Substitutions in a nanobody against SpoIIID

The target is the sporulation transcriptional regulator SpoIIID from Bacillota.

Target sequence: MNEVIWKRAIEIGEYIRDTHSTVREAARIFGVSKSTVHKDVTERLPKIRPQLAKLVREILDVNKAERHIRGGEATRRKYQKAT

Starting nanobody, numbered sequentially along its chain: EVQLVESGGGLVQPGGSLTLSCAASGFISSGAPMAWYRQAPGKKRELVAGIIGTTATKYMDSVKGRFTISRDNAKNSVYLQMNSLRAEDTAVYYCATARRPIRTRAFEEEKLELWGQGTLVTVSS

This is the structural model for those sequences.
């Protein structure tokens, strides 16, 4: 695994853990595609930080469920408080 | 109390290089935004570069390709490598941070609650 890519995966995971960001928001912050963020946290991160990957997956599952319910920005903000 | 201390400013010729350093005296979250701002005489303070973690970077357009921001979390420090300096880069350079992760618009001046006192960079013949 490329050292830069593995560092990025950890940093994306930690950022999502700390902010409850969506994949799209993390992609904007880190300057990568949404698919790269998803691969970093679902495929790469478990290989090096499995407990962090589990936390991040739970956050992403909650974010995905929130999109289907549609309460706009307010719904995402409410879930940020749960960390 | 956490303080930010900039160093590395000075007088340099056009085309020259400088490295600015910013050391934090206490804990800063690795996910917290850290930024370099600059203020030239008579102008508003402007974002030069920002970093989150060690890999997420942002630059103002006029410095892209010339300046590089980097961060060493173990040393609690952020750096600005400035190459190909121009007269218009003359300013007081400030280090700033939110100390905590910010979800959106992380480098906006009002979200950066902690500021250093600045280091002067003069680019002149």
């Amino acid at each position: 695994m490329n050292e830069v890519i593995w560092k990025r995966a950890i940093e994306i995971g930690e950022y999502i853990r700390d902010t409850h960001s969506t994949v799209r928001e993390a992609a904007r912050i880190f300057g990568v595609s949404k698919s790269t963020v998803h691969k970093d946290v679902t495929e790469r991160l478990p290989k090096i930080r499995p407990q962090l990957a589990k936390l991040v997956r739970e956050i992403l599952d909650v974010n995905k469920a929130e999109r289907h319910i549609r309460g706009g920005e307010a719904t995402r903000r409410k879930y940020q408080k749960a960390t | 109390e956490v303080q930010l201390v900039e160093s590395g400013g000075g007088l340099v010729q056009p085309g020259g290089s400088l490295t600015l350093s910013c050391a934090a005296s206490g804990f800063i979250s690795s996910g917290a935004p850290m930024a370099w701002y600059r203020q030239a005489p008579g102008k508003k303070r402007e974002l030069v570069a920002g970093i989150i973690g060690t890999t997420a970077t942002k630059y103002m357009d006029s410095v892209k390709g010339r300046f590089t921001i980097s961060r060493d979390n173990a040393k609690n420090s952020v750096y600005l490598q400035m190459n190909s300096l121009r007269a218009e880069d003359t300013a007081v350079y400030y280090c700033a941070t939110a100390r905590r992760p910010i979800r959106t618009r992380a480098f906006e001046e009002e979200k950066l609650e902690l500021w250093g006192q600045g280091t002067l960079v003069t680019v002149s013949s």

Every structure and binding outcome here comes from computation, and none from experiment.

1. What does glutamate in place of the binder's Arg103 do? This CDR3 arginine forms a salt bridge with target Glu25, lies against Thr19 and Ser21, and hydrogen-bonds to Tyr15 through its backbone. The variant ranks worse than the starting design. It has no reliable modelled pose, perhaps because Glu25 repels the new negative charge.

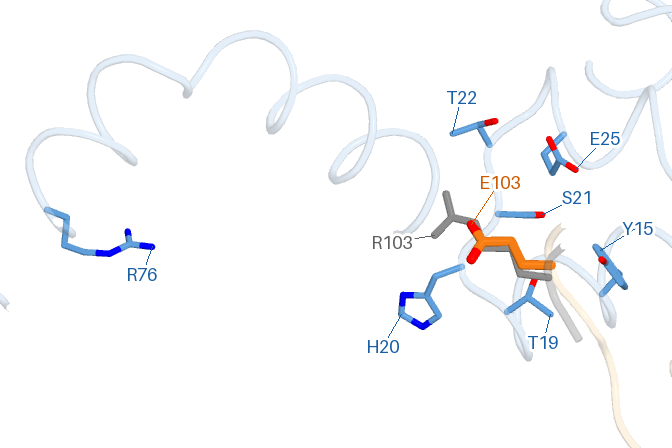
Glutamate (orange) in place of Arg103 (gray), with target residues including Tyr15, Thr19 and Glu25 in blue. Here and below, any dashes link polar atoms that lie close in one sampled model; the text follows the consensus of the predictions, so the two can differ.

2. How does leucine fare in place of Ala56, which sits in CDR2 against target Ile29 and Phe30? It is predicted to be harmful. The binder's placement becomes uncertain, suggesting that this hydrophobic patch has little room for a larger side chain.

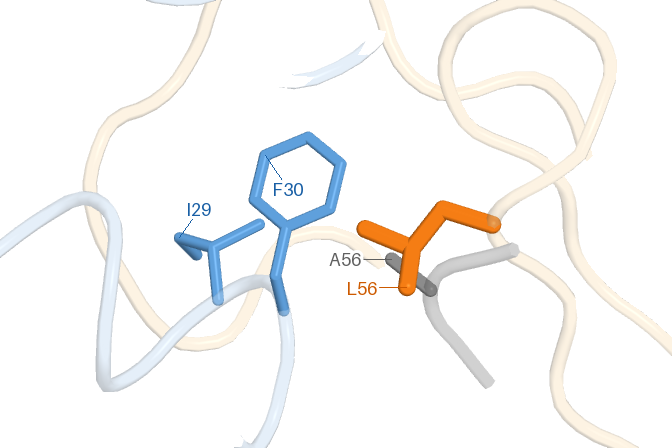
Leucine in place of Ala56, beside target Ile29 and Phe30.

3. What about aspartate in place of Ser30, a CDR1 residue that only grazes target Glu14? The variant is predicted to bind worse. No dependable pose emerges, and bringing two carboxylates together is a plausible cause.

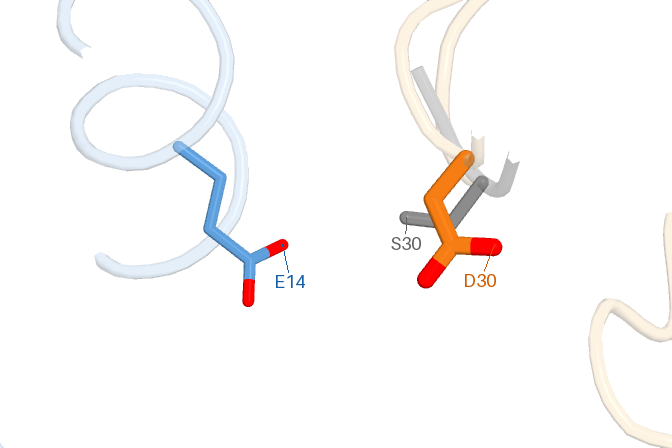
Aspartate in place of Ser30, near target Glu14.

4. Can leucine serve in place of the binder's Arg103, against target Tyr15, Thr19, Ser21 and Glu25? This variant ranks worse. Its contacts cannot be assigned with confidence, but a branched hydrocarbon may suit these largely polar surroundings poorly.

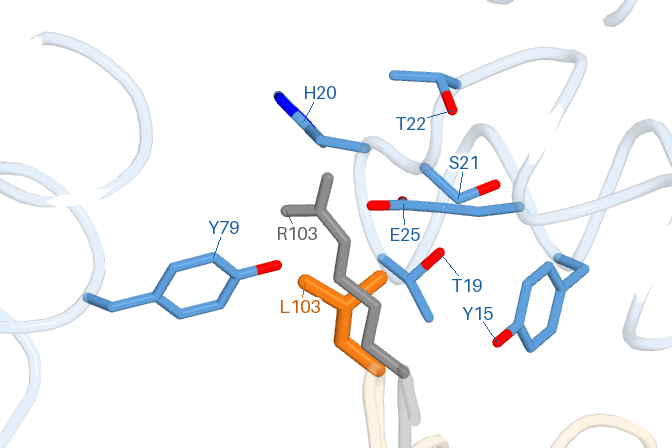
Leucine in place of Arg103, with target Tyr15, Thr19, Ser21 and Glu25.

5. What happens with aspartate in place of Ile52, which rests in CDR2 on target Tyr15 and Ile29? The substitution is predicted to be harmful. The pose is left unresolved, probably because a charge is costly to bury against aromatic and aliphatic side chains.

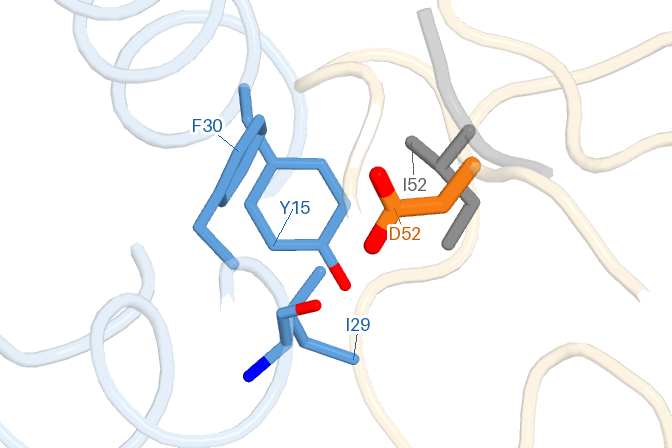
Aspartate in place of Ile52, laid onto the earlier pose beside target Tyr15, Ile29 and Phe30.

6. What does threonine do in place of Gly31, a CDR1 residue with no lasting target contact? The variant ranks better and becomes the best design so far. Thr31 lies against target Glu14 and Asp18 and hydrogen-bonds to Asp18. A small hydroxyl donor seems to suit this acidic patch, outweighing the loss of binder Thr55's contact with target Arg8.

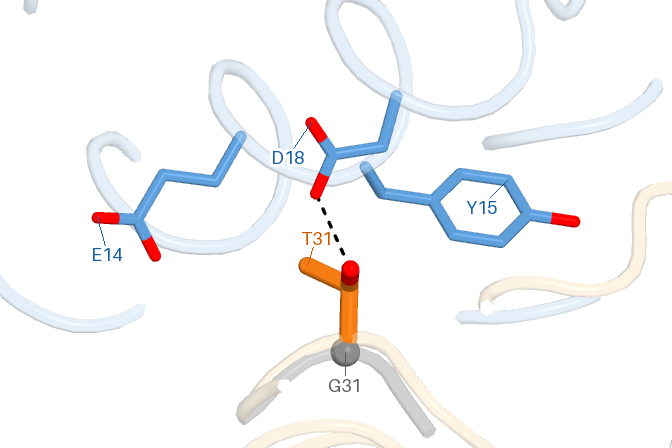
Threonine in place of Gly31, with target Glu14, Tyr15 and Asp18.

7. With Thr31 carried forward, how does asparagine fare in place of Thr55? This CDR2 threonine touches target Glu11 and hydrogen-bonds to it through both backbone and side chain. The variant is predicted to bind worse and yields no trustworthy pose. Asparagine can also donate hydrogen bonds, but perhaps not with the geometry Glu11 requires.

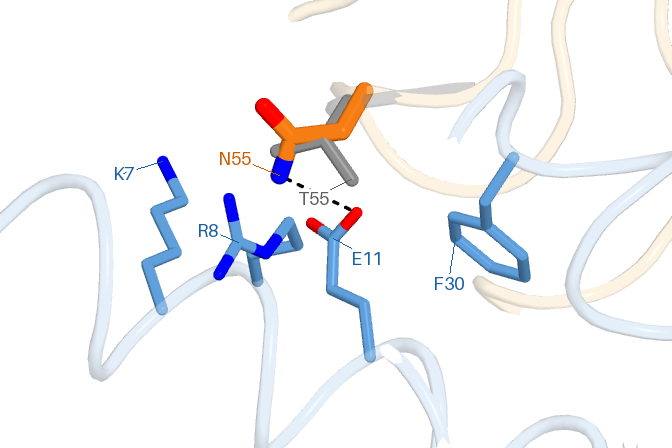
Asparagine in place of Thr55, with target Lys7, Arg8, Glu11 and Phe30.

8. Can asparagine work in place of the binder's Thr31, which meets target Glu14 and Asp18? It ranks far worse than the best design so far. The complex is not reliably modelled, and the likely lesson is that this position depends on shape as well as polarity.

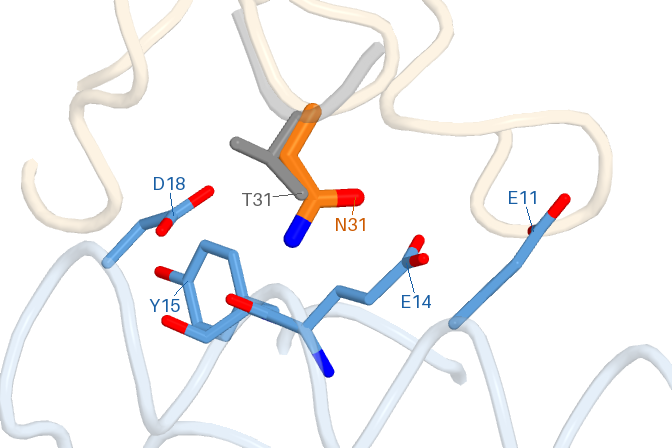
Asparagine in place of Thr31, laid onto the earlier pose near target Glu14, Tyr15 and Asp18.

9. What follows from asparagine in place of Gly53, which just brushes target Glu11 from CDR2? The substitution is predicted to be harmful. The binder shifts: its Thr31 leaves target Glu14 and Asp18 for Phe30, and its Thr55 hydrogen-bonds to the target backbone at Arg28 and Ile29. Asn53 only skims Ile29 and Phe30, and the original arrangement may lack room for it.

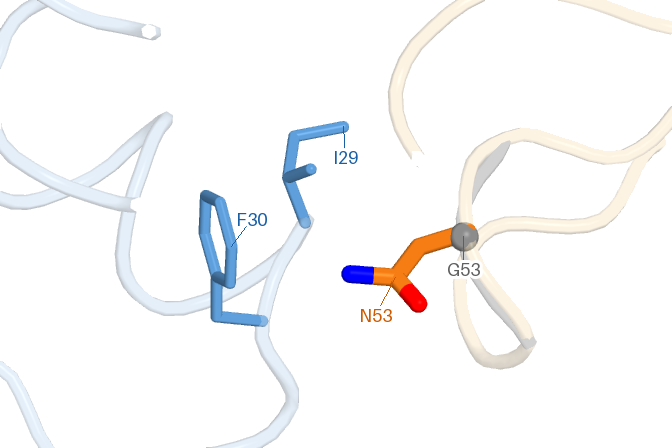
Asparagine in place of Gly53, with the old binder laid onto the new pose by target Ile29 and Phe30.

10. How does serine fare in place of Arg103, the binder's salt-bridge partner for target Glu25 and a neighbor of Tyr15, Thr19 and Ser21? It is predicted to be harmless, ranking about the same, and is not carried forward. Ser103 keeps the backbone hydrogen bond to Tyr15 and the contact with Thr19, so the salt bridge appears dispensable.

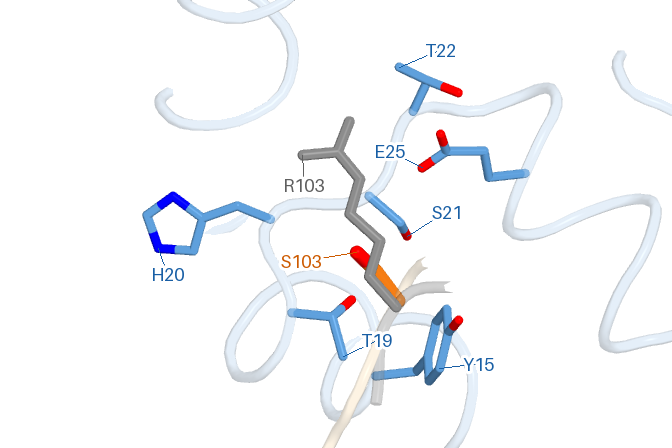
Serine in place of Arg103, with target Tyr15, Thr19, Ser21 and Glu25.

11. What about histidine in place of the binder's Thr31, next to target Glu14 and Asp18? The variant is predicted to bind far worse. No convincing pose is found, possibly because the ring is too bulky for the space threonine fills.

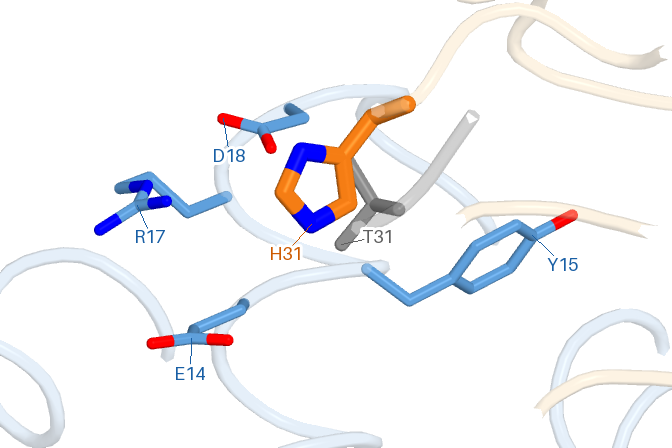
Histidine in place of Thr31, with target Glu14, Tyr15, Arg17 and Asp18.

12. What does aspartate do in place of Glu113, a CDR3 residue without consistent target contact? The variant ranks about the same, and Glu113 stays. Aspartate likewise makes no regular contact, so keeping the charge on a shorter side chain probably changes little.

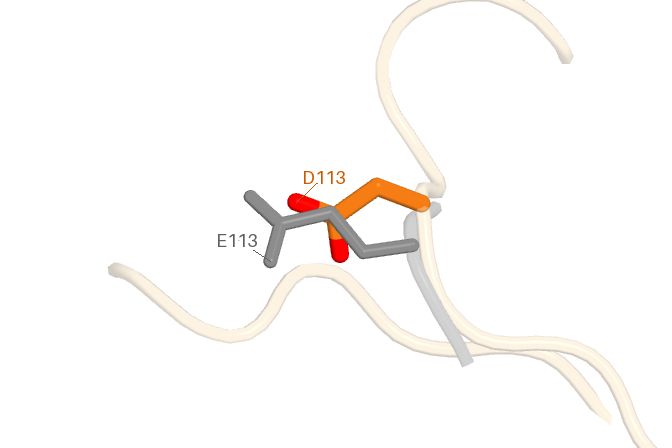
Aspartate in place of Glu113, with no target residue close enough to draw.

13. What does glutamate do in place of Arg100, another CDR3 residue without consistent target contact? It is predicted to be helpful, and this becomes the best design so far. Glu100 does not engage the target either, though binder Arg103 gains a hydrogen bond to the backbone of target His20. The benefit may come indirectly through loop shape or charge, but the contacts do not settle this.

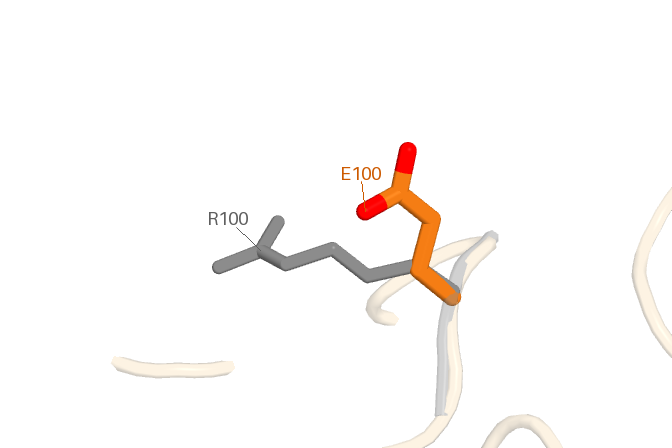
Glutamate in place of Arg100, with no target residue near enough to show.

14. With Thr31 and Glu100 both in the binder, how does leucine fare in place of Arg103? The arginine now reaches target His20 as well as Tyr15, Thr19, Ser21 and Glu25. The variant ranks worse. Leu103 retains only Thr19 and Ser21, while binder Ile102 loses its backbone bond to Tyr15 and binder Ile52 leaves target Ile29. Since serine is tolerated, leucine's greasy bulk may be displacing the loop.

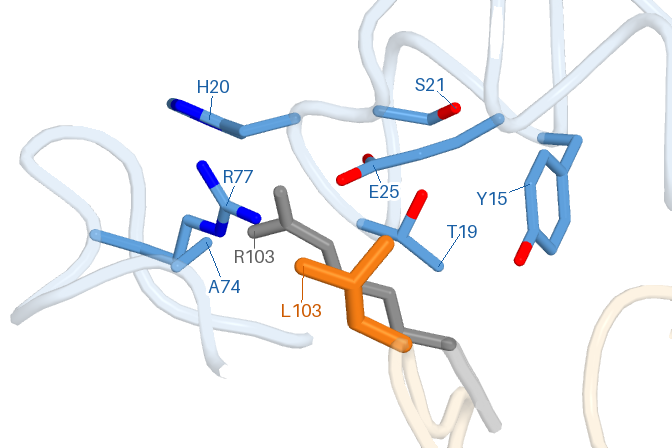
Leucine in place of Arg103, with target Tyr15, Thr19, His20, Ser21 and Glu25.

15. In this same background, what comes of histidine in place of the binder's Thr31, which touches target Glu14 and hydrogen-bonds to Asp18? The substitution is again predicted to be very harmful. The pose remains doubtful, so Glu100 apparently cannot offset a poor fit here.

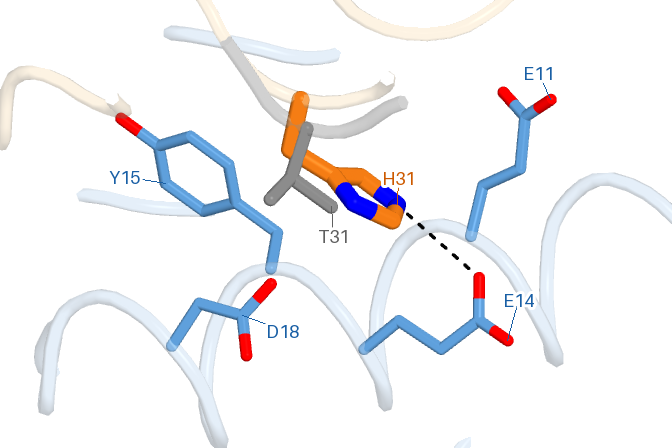
Histidine in place of Thr31, with target Glu11, Glu14, Tyr15 and Asp18.

16. Can tyrosine work in place of the binder's Thr31, against target Glu14 and Asp18? It ranks far worse, with no well-defined pose. Tyrosine retains a hydroxyl, but its large ring probably holds that group too far out to imitate threonine.

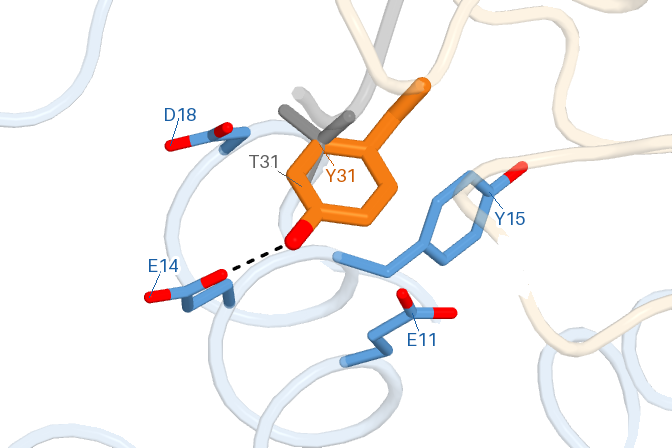
Tyrosine in place of Thr31, with target Glu11, Glu14, Tyr15 and Asp18.

17. What about tyrosine in place of Ile102, a CDR3 residue whose backbone hydrogen-bonds to target Tyr15? The variant is predicted to bind worse. That bond survives, and binder Pro101 and Thr104 gain contacts with target Thr19 and Glu25, respectively. However, binder Arg103 loses Thr19 and His20, suggesting an unfavorable rearrangement of the loop.

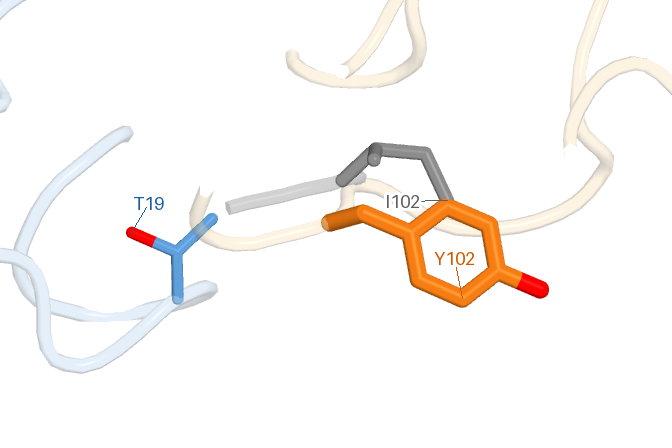
Tyrosine in place of Ile102, near target Thr19.

18. How does tyrosine fare in place of Pro101, which leans on target Asp18 from CDR3? It ranks far worse. The binder cannot be placed with confidence, perhaps because the substitution both adds bulk and removes proline's restraint on the backbone.

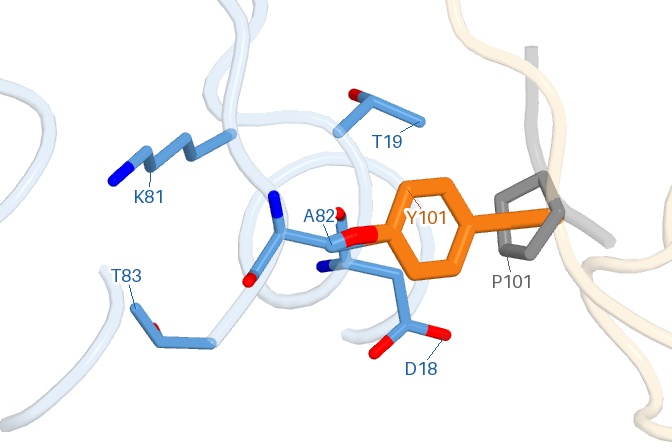
Tyrosine in place of Pro101, with target residues including Asp18 and Thr19.

19. What happens with proline in place of Ala106, a CDR3 residue with no persistent target contact? The variant is predicted to bind far better and is kept. Pro106 settles against target Ile29, which binder Ile52 no longer touches. The ring plausibly covers this hydrophobic spot while stiffening the loop.

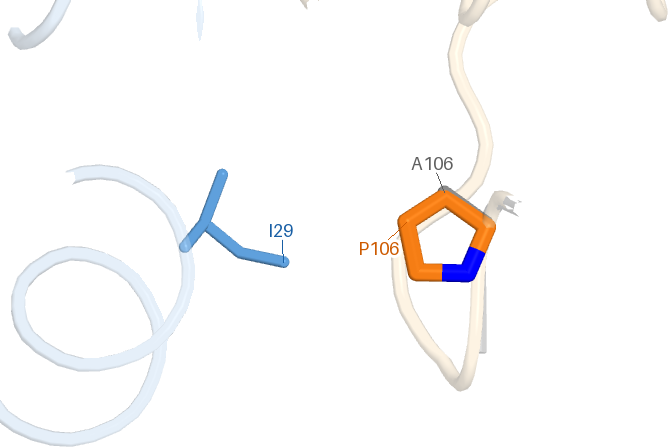
Proline in place of Ala106, beside target Ile29.

The best design overall combines Thr31, Glu100 and Pro106. It ranks far better than the starting nanobody, and its interface is predicted with confidence.

Final sequence: EVQLVESGGGLVQPGGSLTLSCAASGFISSTAPMAWYRQAPGKKRELVAGIIGTTATKYMDSVKGRFTISRDNAKNSVYLQMNSLRAEDTAVYYCATAREPIRTRPFEEEKLELWGQGTLVTVSS

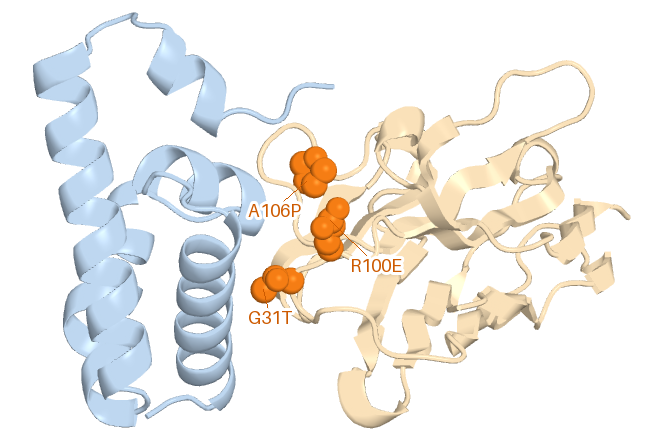
The final complex, with the target pale blue, the binder pale orange and the side chains that differ from the start as orange spheres.

The predictions favor a binder that offers small hydrogen-bond donors to the target's acidic helical residues. Binder Thr31 bonds to target Asp18 and rests on Glu14 and Tyr15, while binder Thr54 and Thr55 bond to target Glu11 and touch Lys7. Asparagine, histidine and tyrosine at binder position 31 are strongly disfavored. Asparagine at 53 or 55 and aspartate at 30 are also best avoided.

Against target Tyr15, Ile29 and Phe30, the predictions favor closely fitting nonpolar side chains: binder Ile52 on Tyr15, Ala56 on Ile29 and Phe30, and Pro106 on Ile29. They disfavor an acid at 52 and the extra bulk of leucine at 56.

In CDR3, they favor Pro101 against target Asp18 and a loop whose backbone at 102 and 103 hydrogen-bonds to target Tyr15. Binder position 103 accepts arginine or serine but fares poorly with glutamate or leucine, and tyrosine is disfavored at both 101 and 102. Just outside the contact surface, at binder position 100, the predictions prefer glutamate to arginine.